Tuning a nanobody against a YgjP-like metallopeptidase domain

The most distinctive residue of this site is a histidine from the metal-binding motif typical of metallopeptidases. It belongs to our target, a YgjP-like metallopeptidase domain-containing protein, of which the chain shown may be just one domain. Our binder is a 120-residue nanobody. All structures and binding effects described here are computed predictions, not laboratory measurements.

Target sequence: MLRLITREEFIQEIKKWSEELNVEPSTIQMREMKRKVASCSSKGRITFDKSILKMSKKERDEIIVHELLHLRYPSHGKMFKAVLNSYINK

Starting nanobody: QVQLQESGGGLVQAGGSLRLSCAASGSFKRISGMGWYRQAPGKQRELVAHSNSYGDTDYADSVKGRFTISRDNAKNTVYLQMNSLKPEDTAVYYCNAIVREDGFNYDKYWGQGTQVTVSS

This is the structural model for those sequences.
């Protein structure tokens, strides 16, 4: 049975991805969100829903990379999608 | 969009059992996880049980050993078997799903809730 991760372990996953993607969010927070699992503000604040700690590593990576890429690529155009897929499908 | 339909709630005596069901329908790529939350009057909604896409389960401490979550992925349905019910289990029970609708988006969906009342 897979073990759920802690908030501290999740923060380390985000830091590792931030280094790989060469981006730096201004703030990371976790809270209960009603409709989304993550969001990114125009000032670089990224909020993650607490339920992400119960998701698989693959799913967590998809969400982390998606939100971090908005710090560099503001639209969901061809570049954003290509970069996202290159990291998720490793 | 995804719709969640709960069923199986009702009135039961303490010590009894109920089985909740929740079926997901609509358009989506896959369901990442499904679970049950509950909310008693005047209290915040709390997690009861969750099952992720790999079958890992998580339970609130107050229900461990009494409640069992299971999924039928072919039917996109989650179940909650509730045994040894106590008056403090009285609440509206909400089905929740975390859904990947396309290649980039994960959204949370909620059912309308089903009442469970446990009389002493």
């Amino acid at each position: 049975m897979l073990r759920l991760i802690t908030r501290e372990e999740f923060i380390q996953e985000i830091k590792k991805w931030s280094e790989e993607l060469n981006v730096e969010p201004s703030t990371i927070q976790m809270r209960e969100m009603k409709r989304k699992v993550a969001s990114c503000s125009s000032k670089g604040r990224i909020t993650f829903d607490k339920s992400i700690l119960k998701m698989s590593k693959k799913e967590r990576d998809e969400i982390i990379v998606h939100e971090l890429l908005h710090l560099r690529y503001p639209s969901h155009g061809k570049m954003f999608k290509a970069v996202l897929n290159s990291y998720i499908n490793k | 969009q995804v719709q969640l339909q709960e069923s199986g709630g009702g009135l039961v005596q303490a010590g009894g059992s109920l089985r909740l069901s929740c079926a997901a329908s609509g358009s989506f790529k896959r369901i990442s996880g499904m679970g049950w939350y509950r909310q008693a009057p005047g209290k915040q909604r709390e997690l009861v049980a969750h099952s992720n896409s790999y079958g890992d389960t998580d339970y609130a401490d107050s229900v461990k050993g009494r409640f069992t979550i299971s999924r039928d992925n072919a039917k996109n349905t989650v179940y909650l078997q509730m045994n040894s019910l106590k008056p403090e289990d009285t609440a509206v029970y909400y089905c929740n799903a975390i859904v990947r609708e396309d290649g980039f988006n994960y959204d949370k969906y909620w059912g309308q809730g089903t009442q469970v009342t446990v009389s002493s």

Residues are numbered sequentially along each chain, not by an antibody scheme, and mutations are always in the binder. The target's histidine, H66, shares a helix with E59, E62 and I63. The site also takes in a basic loop from K34 to V37, the stretch from K54 to S56, and the N-terminal L2 and L4. The nanobody's CDR1 faces the acidic helix, CDR2 meets K54 and the N-terminus, and CDR3 reaches from the helix to the basic loop. Each round builds on the best design so far, initially the starting nanobody.

Round 1 combines Y54F, T57E and Y106L, and the interface is predicted to become much weaker. The variant has no reliable docked structure. Beforehand, the binder's Y54 in CDR2 rests on target S56, and its T57 makes no lasting contact. Its Y106 in CDR3 lies against target V37, M55, E59 and I63 and hydrogen-bonds to E62. Losing that tyrosine is the obvious suspect, but this round cannot separate the three mutations. The starting design stays.

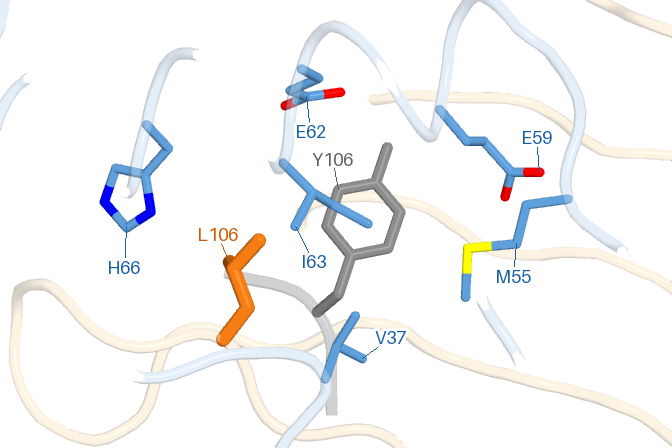
Y106L near target V37, M55, E59, E62, I63 and H66, with the old side chain in gray, the new one in orange and target residues in blue. These views use one predicted model apiece and draw its polar contacts as dashes; only those that persist from model to model count as bonds in the text.

Round 2 tries N52S, Y54F and Y106R, a combination predicted to reduce affinity sharply. Again the binder cannot be placed with confidence. Its N52 in CDR2 had hydrogen-bonded to the backbone of target K54, which a shorter serine may not reach. Arginine at 106 might suit the target's glutamates, but probably fits their greasy neighbors poorly. The blame cannot be divided, and none of these is kept.

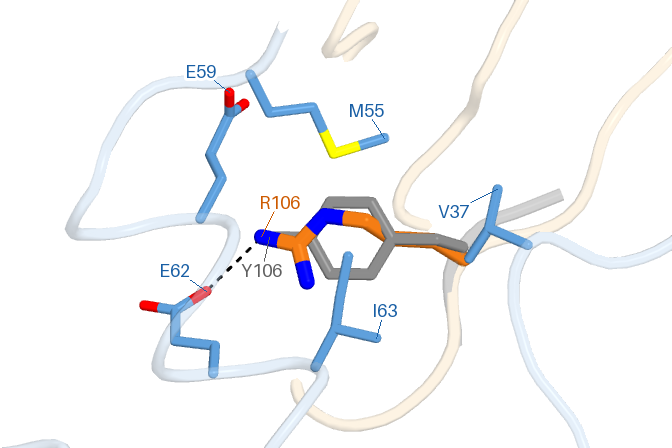
Y106R beside target V37, M55, E59, E62 and I63.

Round 3 introduces R100V in CDR3, and the model expects improved binding. The arginine had formed a salt bridge with target E62, whereas valine makes no steady contact, and the binder's Y106 also loses its packing on target M55. These losses do not explain the gain, though they suggest that this salt bridge is dispensable here. R100V is carried forward.

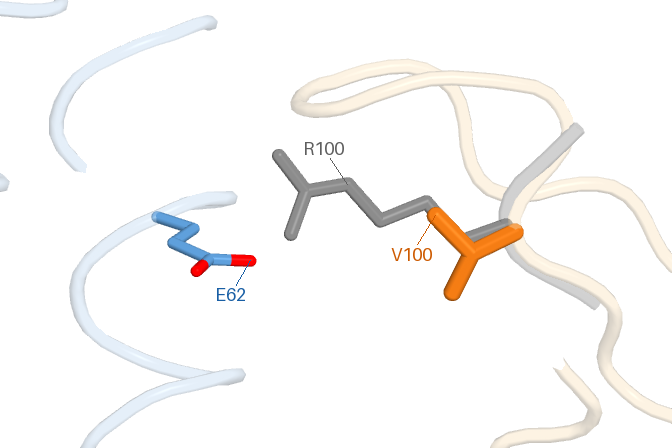
R100V beside target E62.

Round 4 makes D56I in CDR2, and one would expect this variant to bind more tightly than the best design so far. The aspartate only grazed target L2, while isoleucine settles against both L2 and L4. A hydrocarbon side chain can shield these leucines from water without the cost of burying a charge, which plausibly explains the gain. D56I is kept.

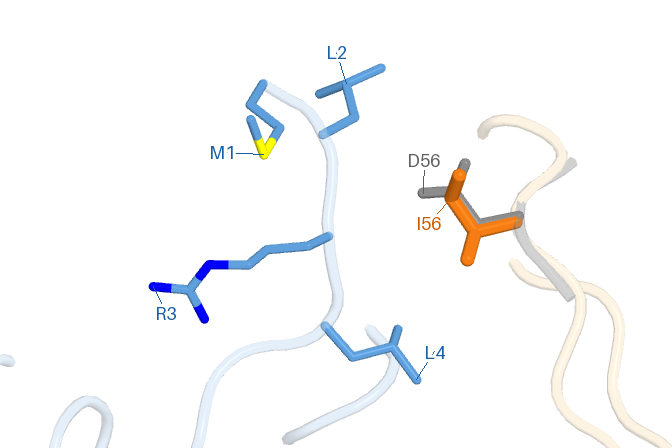
D56I beside target M1, L2, R3 and L4.

Round 5 brings I98R in CDR3, with which the binder is predicted to bind far less avidly. The isoleucine had nestled against target M55, and the arginine variant yields no trustworthy complex. A long, charged side chain is probably hard to accommodate at this nonpolar contact. I98 stays.

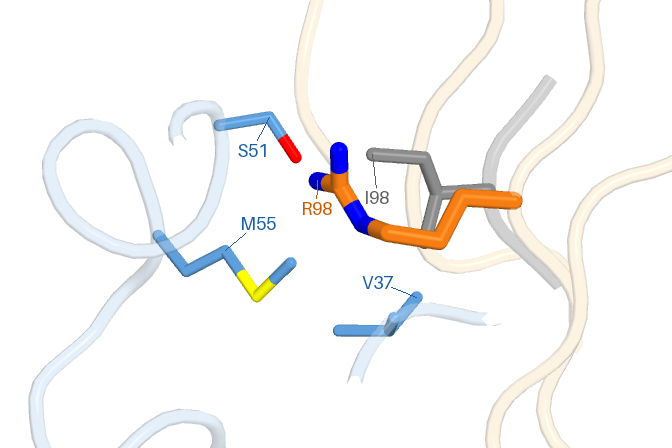
I98R beside target V37, S51 and M55.

Round 6 tests K108T in CDR3, and the modelled interface becomes much weaker. The lysine had run along the target's loop from K34 to V37, hydrogen-bonding to the backbone of M33 and forming a salt bridge with D49. Threonine retains only the backbone hydrogen bond and packing with target R35. Elsewhere, the binder's R45 comes close to the like-charged target K34. The position appears to need lysine's reach and positive tip, so K108 stays.

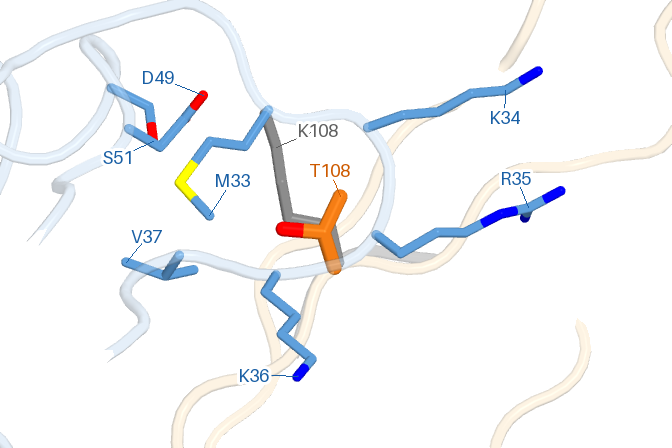
K108T beside target M33, K34, R35, K36, V37, D49 and S51.

Round 7 makes Y106D, a mutation predicted to reduce affinity greatly. No convincing bound arrangement emerges. Aspartate removes the ring that covered target V37, M55 and I63, and would put a negative charge near E59 and E62. Lost packing and repulsion could both contribute. The mutation is dropped.

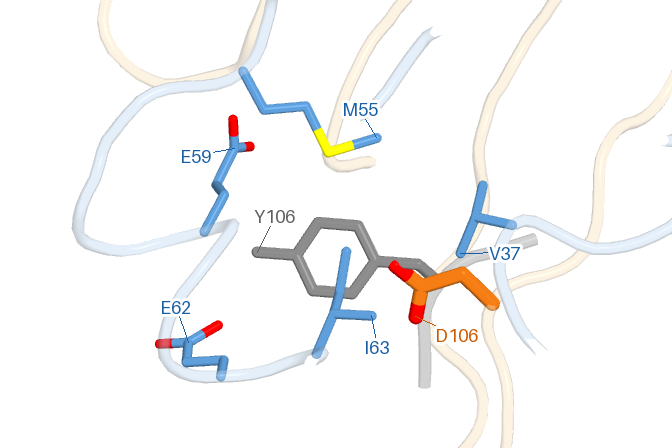
Y106D beside target V37, M55, E59, E62 and I63.

Round 8 tries I56V, and the model expects essentially unaltered binding. Valine, one carbon smaller, still touches target L2 but no longer L4. A modest hydrophobic contact here seems to be enough. With nothing gained, isoleucine stays.

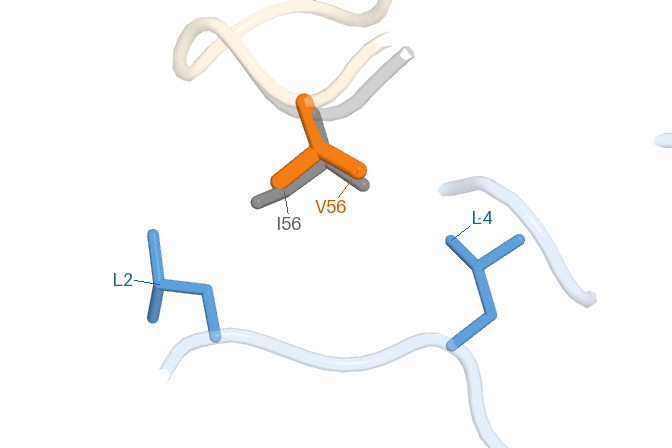
I56V beside target L2 and L4.

Round 9 takes Y106L alone, and one would expect it to bind far more weakly than the best design so far. The model cannot settle on a complex, so this mutation could by itself account for round 1. Leucine is hydrophobic, but it lacks the flat ring and cannot make the tyrosine's hydrogen bond to target E62. Greasiness alone appears insufficient, and Y106 stays.

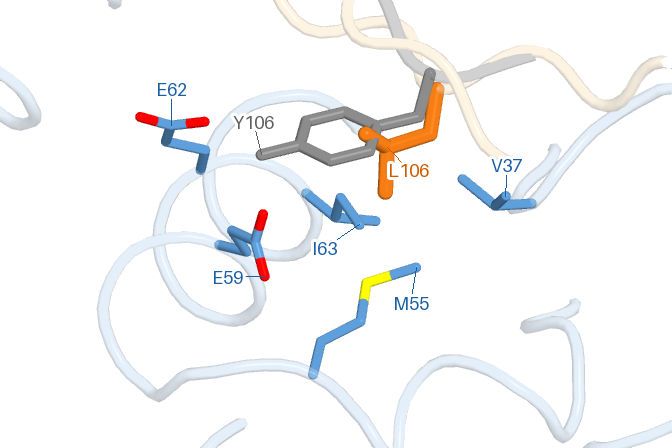
Y106L, with the variant laid onto the earlier design's pose, beside target V37, M55, E59, E62 and I63.

Round 10 brings Y109F in CDR3, with which the binder is predicted to bind much as before. Neither ring holds a steady contact with the target, so the hydroxyl seems to contribute little in this design. The mutation is not kept.

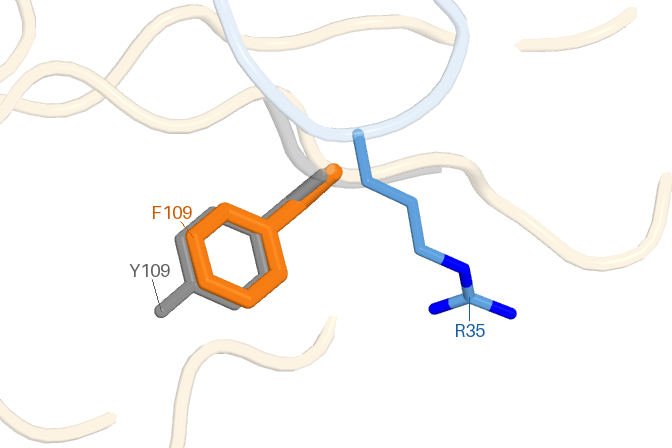
Y109F beside target R35.

Round 11 introduces Y54D, and the interface is predicted to become stronger. Aspartate touches target L2 and S56, just as tyrosine did, so the contacts at this position do not explain the result. The changes lie elsewhere. The binder's S53 gains a hydrogen bond to target S56, its D58 stops packing on target K54, and its F104 shifts from target E62 and I88 toward H66 and K81. The smaller side chain may let the nanobody seat differently. Y54D is carried forward.

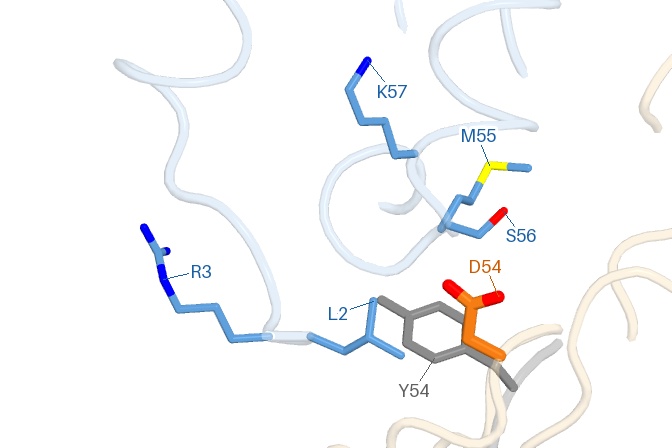
Y54D beside target L2, R3, M55, S56 and K57.

Round 12 tests G33L in CDR1, which is computed to be affinity-neutral. Glycine made no stable contact, and leucine reaches target K54. The binder's I98 gains packing on target V37, while its Y106 loses a backbone hydrogen bond to the same residue. These changes may cancel, a reminder that an added contact need not be a net gain. G33 stays.

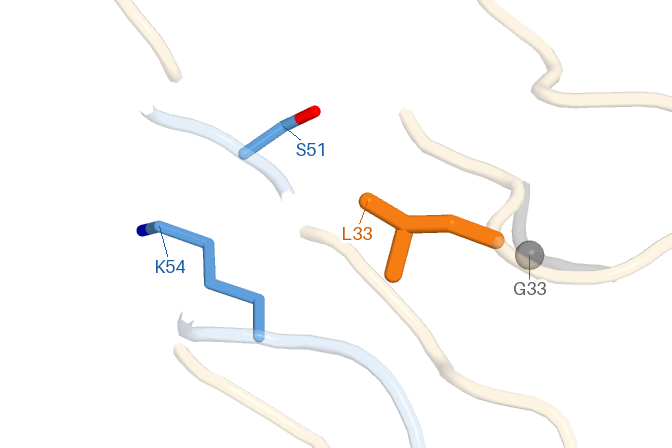
G33L beside target S51 and K54.

Round 13 makes D107E in CDR3, and the model expects binding that is about unchanged. Both acids lie against target R35 and form a salt bridge with it, the flexible arginine presumably accommodating either length. The binder's Y106 again loses its backbone bond to target V37, at no evident cost. D107 stays.

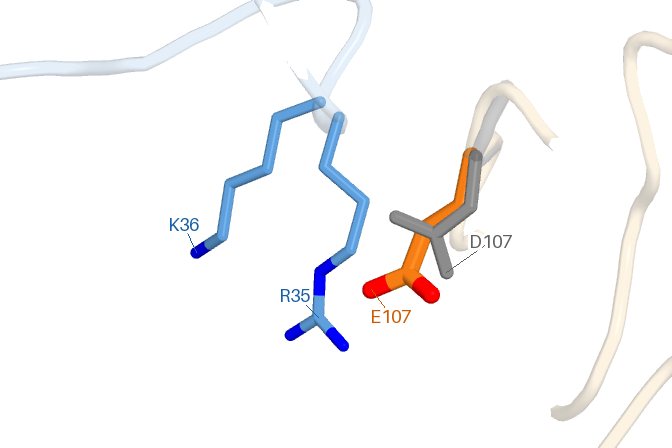
D107E beside target R35 and K36.

Round 14 tries V100R, and one would expect it to bind about as tightly as the best design so far. This reverses round 3, but the restored arginine does not recover its salt bridge to target E62 and, like valine, makes no lasting contact. The effect of this position seems to depend on the rest of the binder. Valine stays.

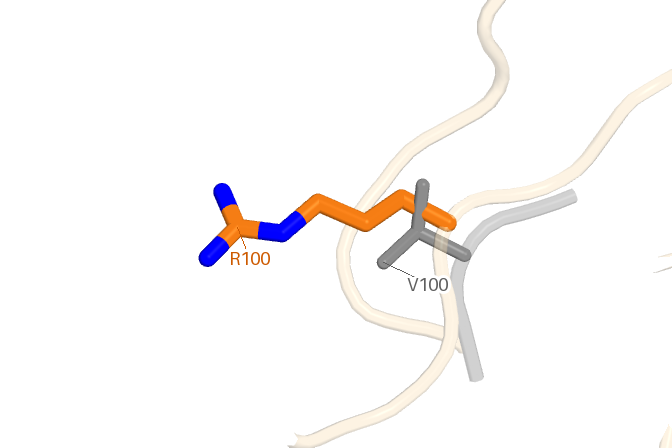
V100R, with no target residue close enough to be drawn.

Round 15 combines S32A, G33L and Y106H, with which the binder is predicted to bind roughly as before. In CDR1, alanine trades serine's hydrogen bond to target E59 for packing, and leucine again meets target K54. Histidine at 106 keeps a ring against target V37 and I63 and hydrogen-bonds to E59 instead of E62, though it loses the M55 contact and the backbone bond to V37. Unlike leucine, aspartate or arginine, it shares tyrosine's aromatic ring with a polar edge, which may be why it is tolerated. The set is not kept.

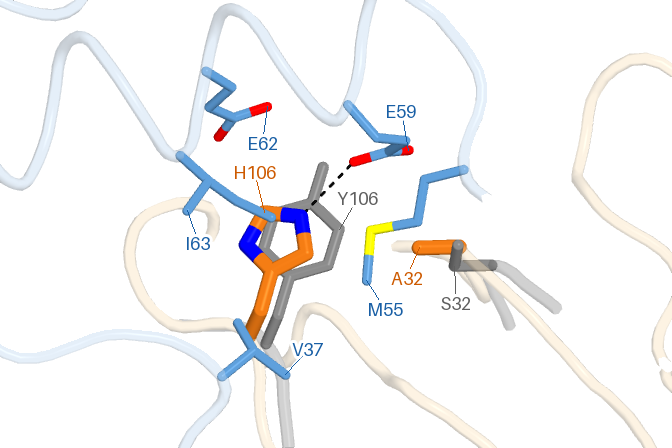
Y106H and S32A beside target V37, M55, E59, E62 and I63.

Round 16 combines S32A, V100R and Y106H, and the modelled interface becomes stronger. The binder's A32 again packs on target E59, and this time its R100 does form the salt bridge with E62. Its H106 hydrogen-bonds to target E59, lies against V37, E62 and I63, and retains the backbone bond to V37. Perhaps moving the ring's hydrogen bond to E59 frees E62 for the arginine. V100R alone was neutral, as were the other two alongside G33L, so the credit belongs to the combination. All three are carried forward.

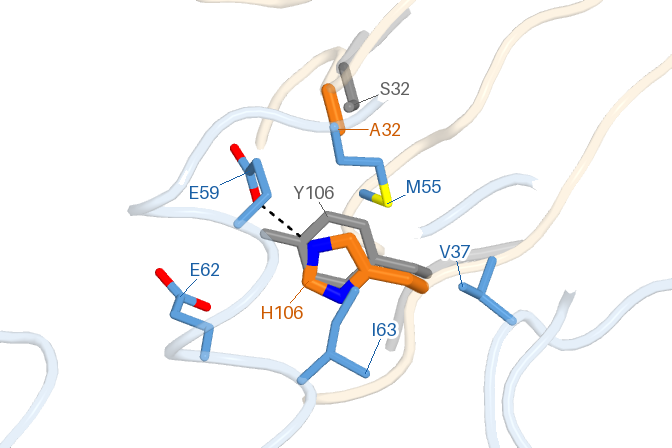
Y106H and S32A shown with target V37, M55, E59, E62 and I63.

Round 17 tries D58T, F104G and H106Y, together predicted to reduce affinity. In CDR2, threonine gives up aspartate's salt bridge to target K54 and only brushes K54 and L4. In CDR3, glycine loses phenylalanine's packing on target H76, K81 and L84, along with its backbone hydrogen bond to H66. Tyrosine at 106 resumes its earlier packing and its bond to target E62. The lost phenylalanine and salt bridge are plausible causes, but no mutation is isolated. None is kept.

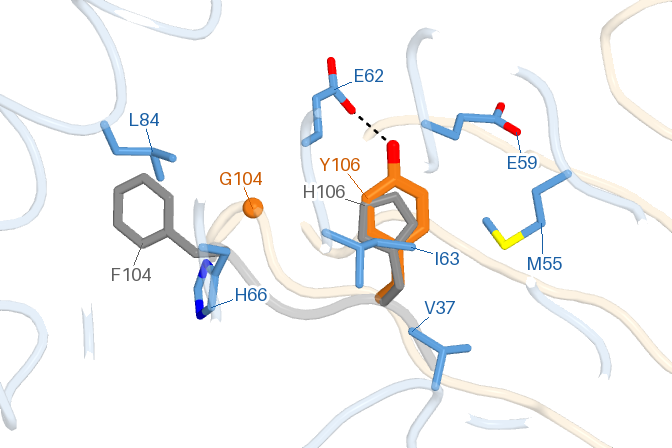
H106Y and F104G beside target V37, M55, E59, E62, I63, H66 and L84.

Round 18 makes H50Y in CDR2, and the model expects no real change in binding. Either ring leans on target K54, so the larger one appears to offer nothing extra. H50 stays.

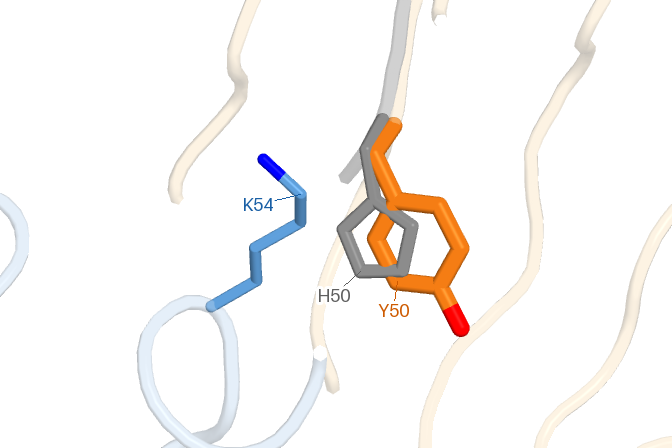
H50Y beside target K54.

The best design overall comes from round 16. It differs from the start by S32A, Y54D, D56I and Y106H, with position 100 back at arginine. Its modelled interface is confident, and its predicted binding is far better than that of the starting nanobody.

Final nanobody: QVQLQESGGGLVQAGGSLRLSCAASGSFKRIAGMGWYRQAPGKQRELVAHSNSDGITDYADSVKGRFTISRDNAKNTVYLQMNSLKPEDTAVYYCNAIVREDGFNHDKYWGQGTQVTVSS

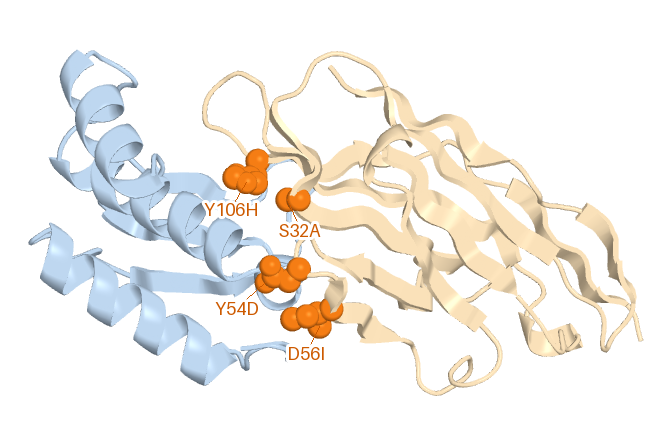
The whole final complex, with the target in pale blue, the binder in pale orange and the side chains that differ from the start as orange spheres.

For this target, the predictions favor an interface anchored by CDR3. Binder position 106 wants a hydrogen-bonding ring, tyrosine or histidine, that covers target V37 and I63 and reaches E59 or E62. Position 108 wants lysine's length and charge to reach target D49, and position 98 a nonpolar side chain against target M55. Either acid at 107 can pair with target R35. Arginine at 100 is favored only in company with A32 and H106.

In CDR2, the predictions favor isoleucine or valine at 56 against the target's N-terminal leucines, and aspartate over tyrosine at 54. The binder's F104 and D58 are prudent to keep, though they were changed only in combination. Positions 33, 50 and 109 tolerate the substitutions tried. The changes to avoid, by these predictions, are removing the ring at 106, putting arginine at 98, shortening the lysine at 108, and leaving an aspartate at 56 against the target's leucines.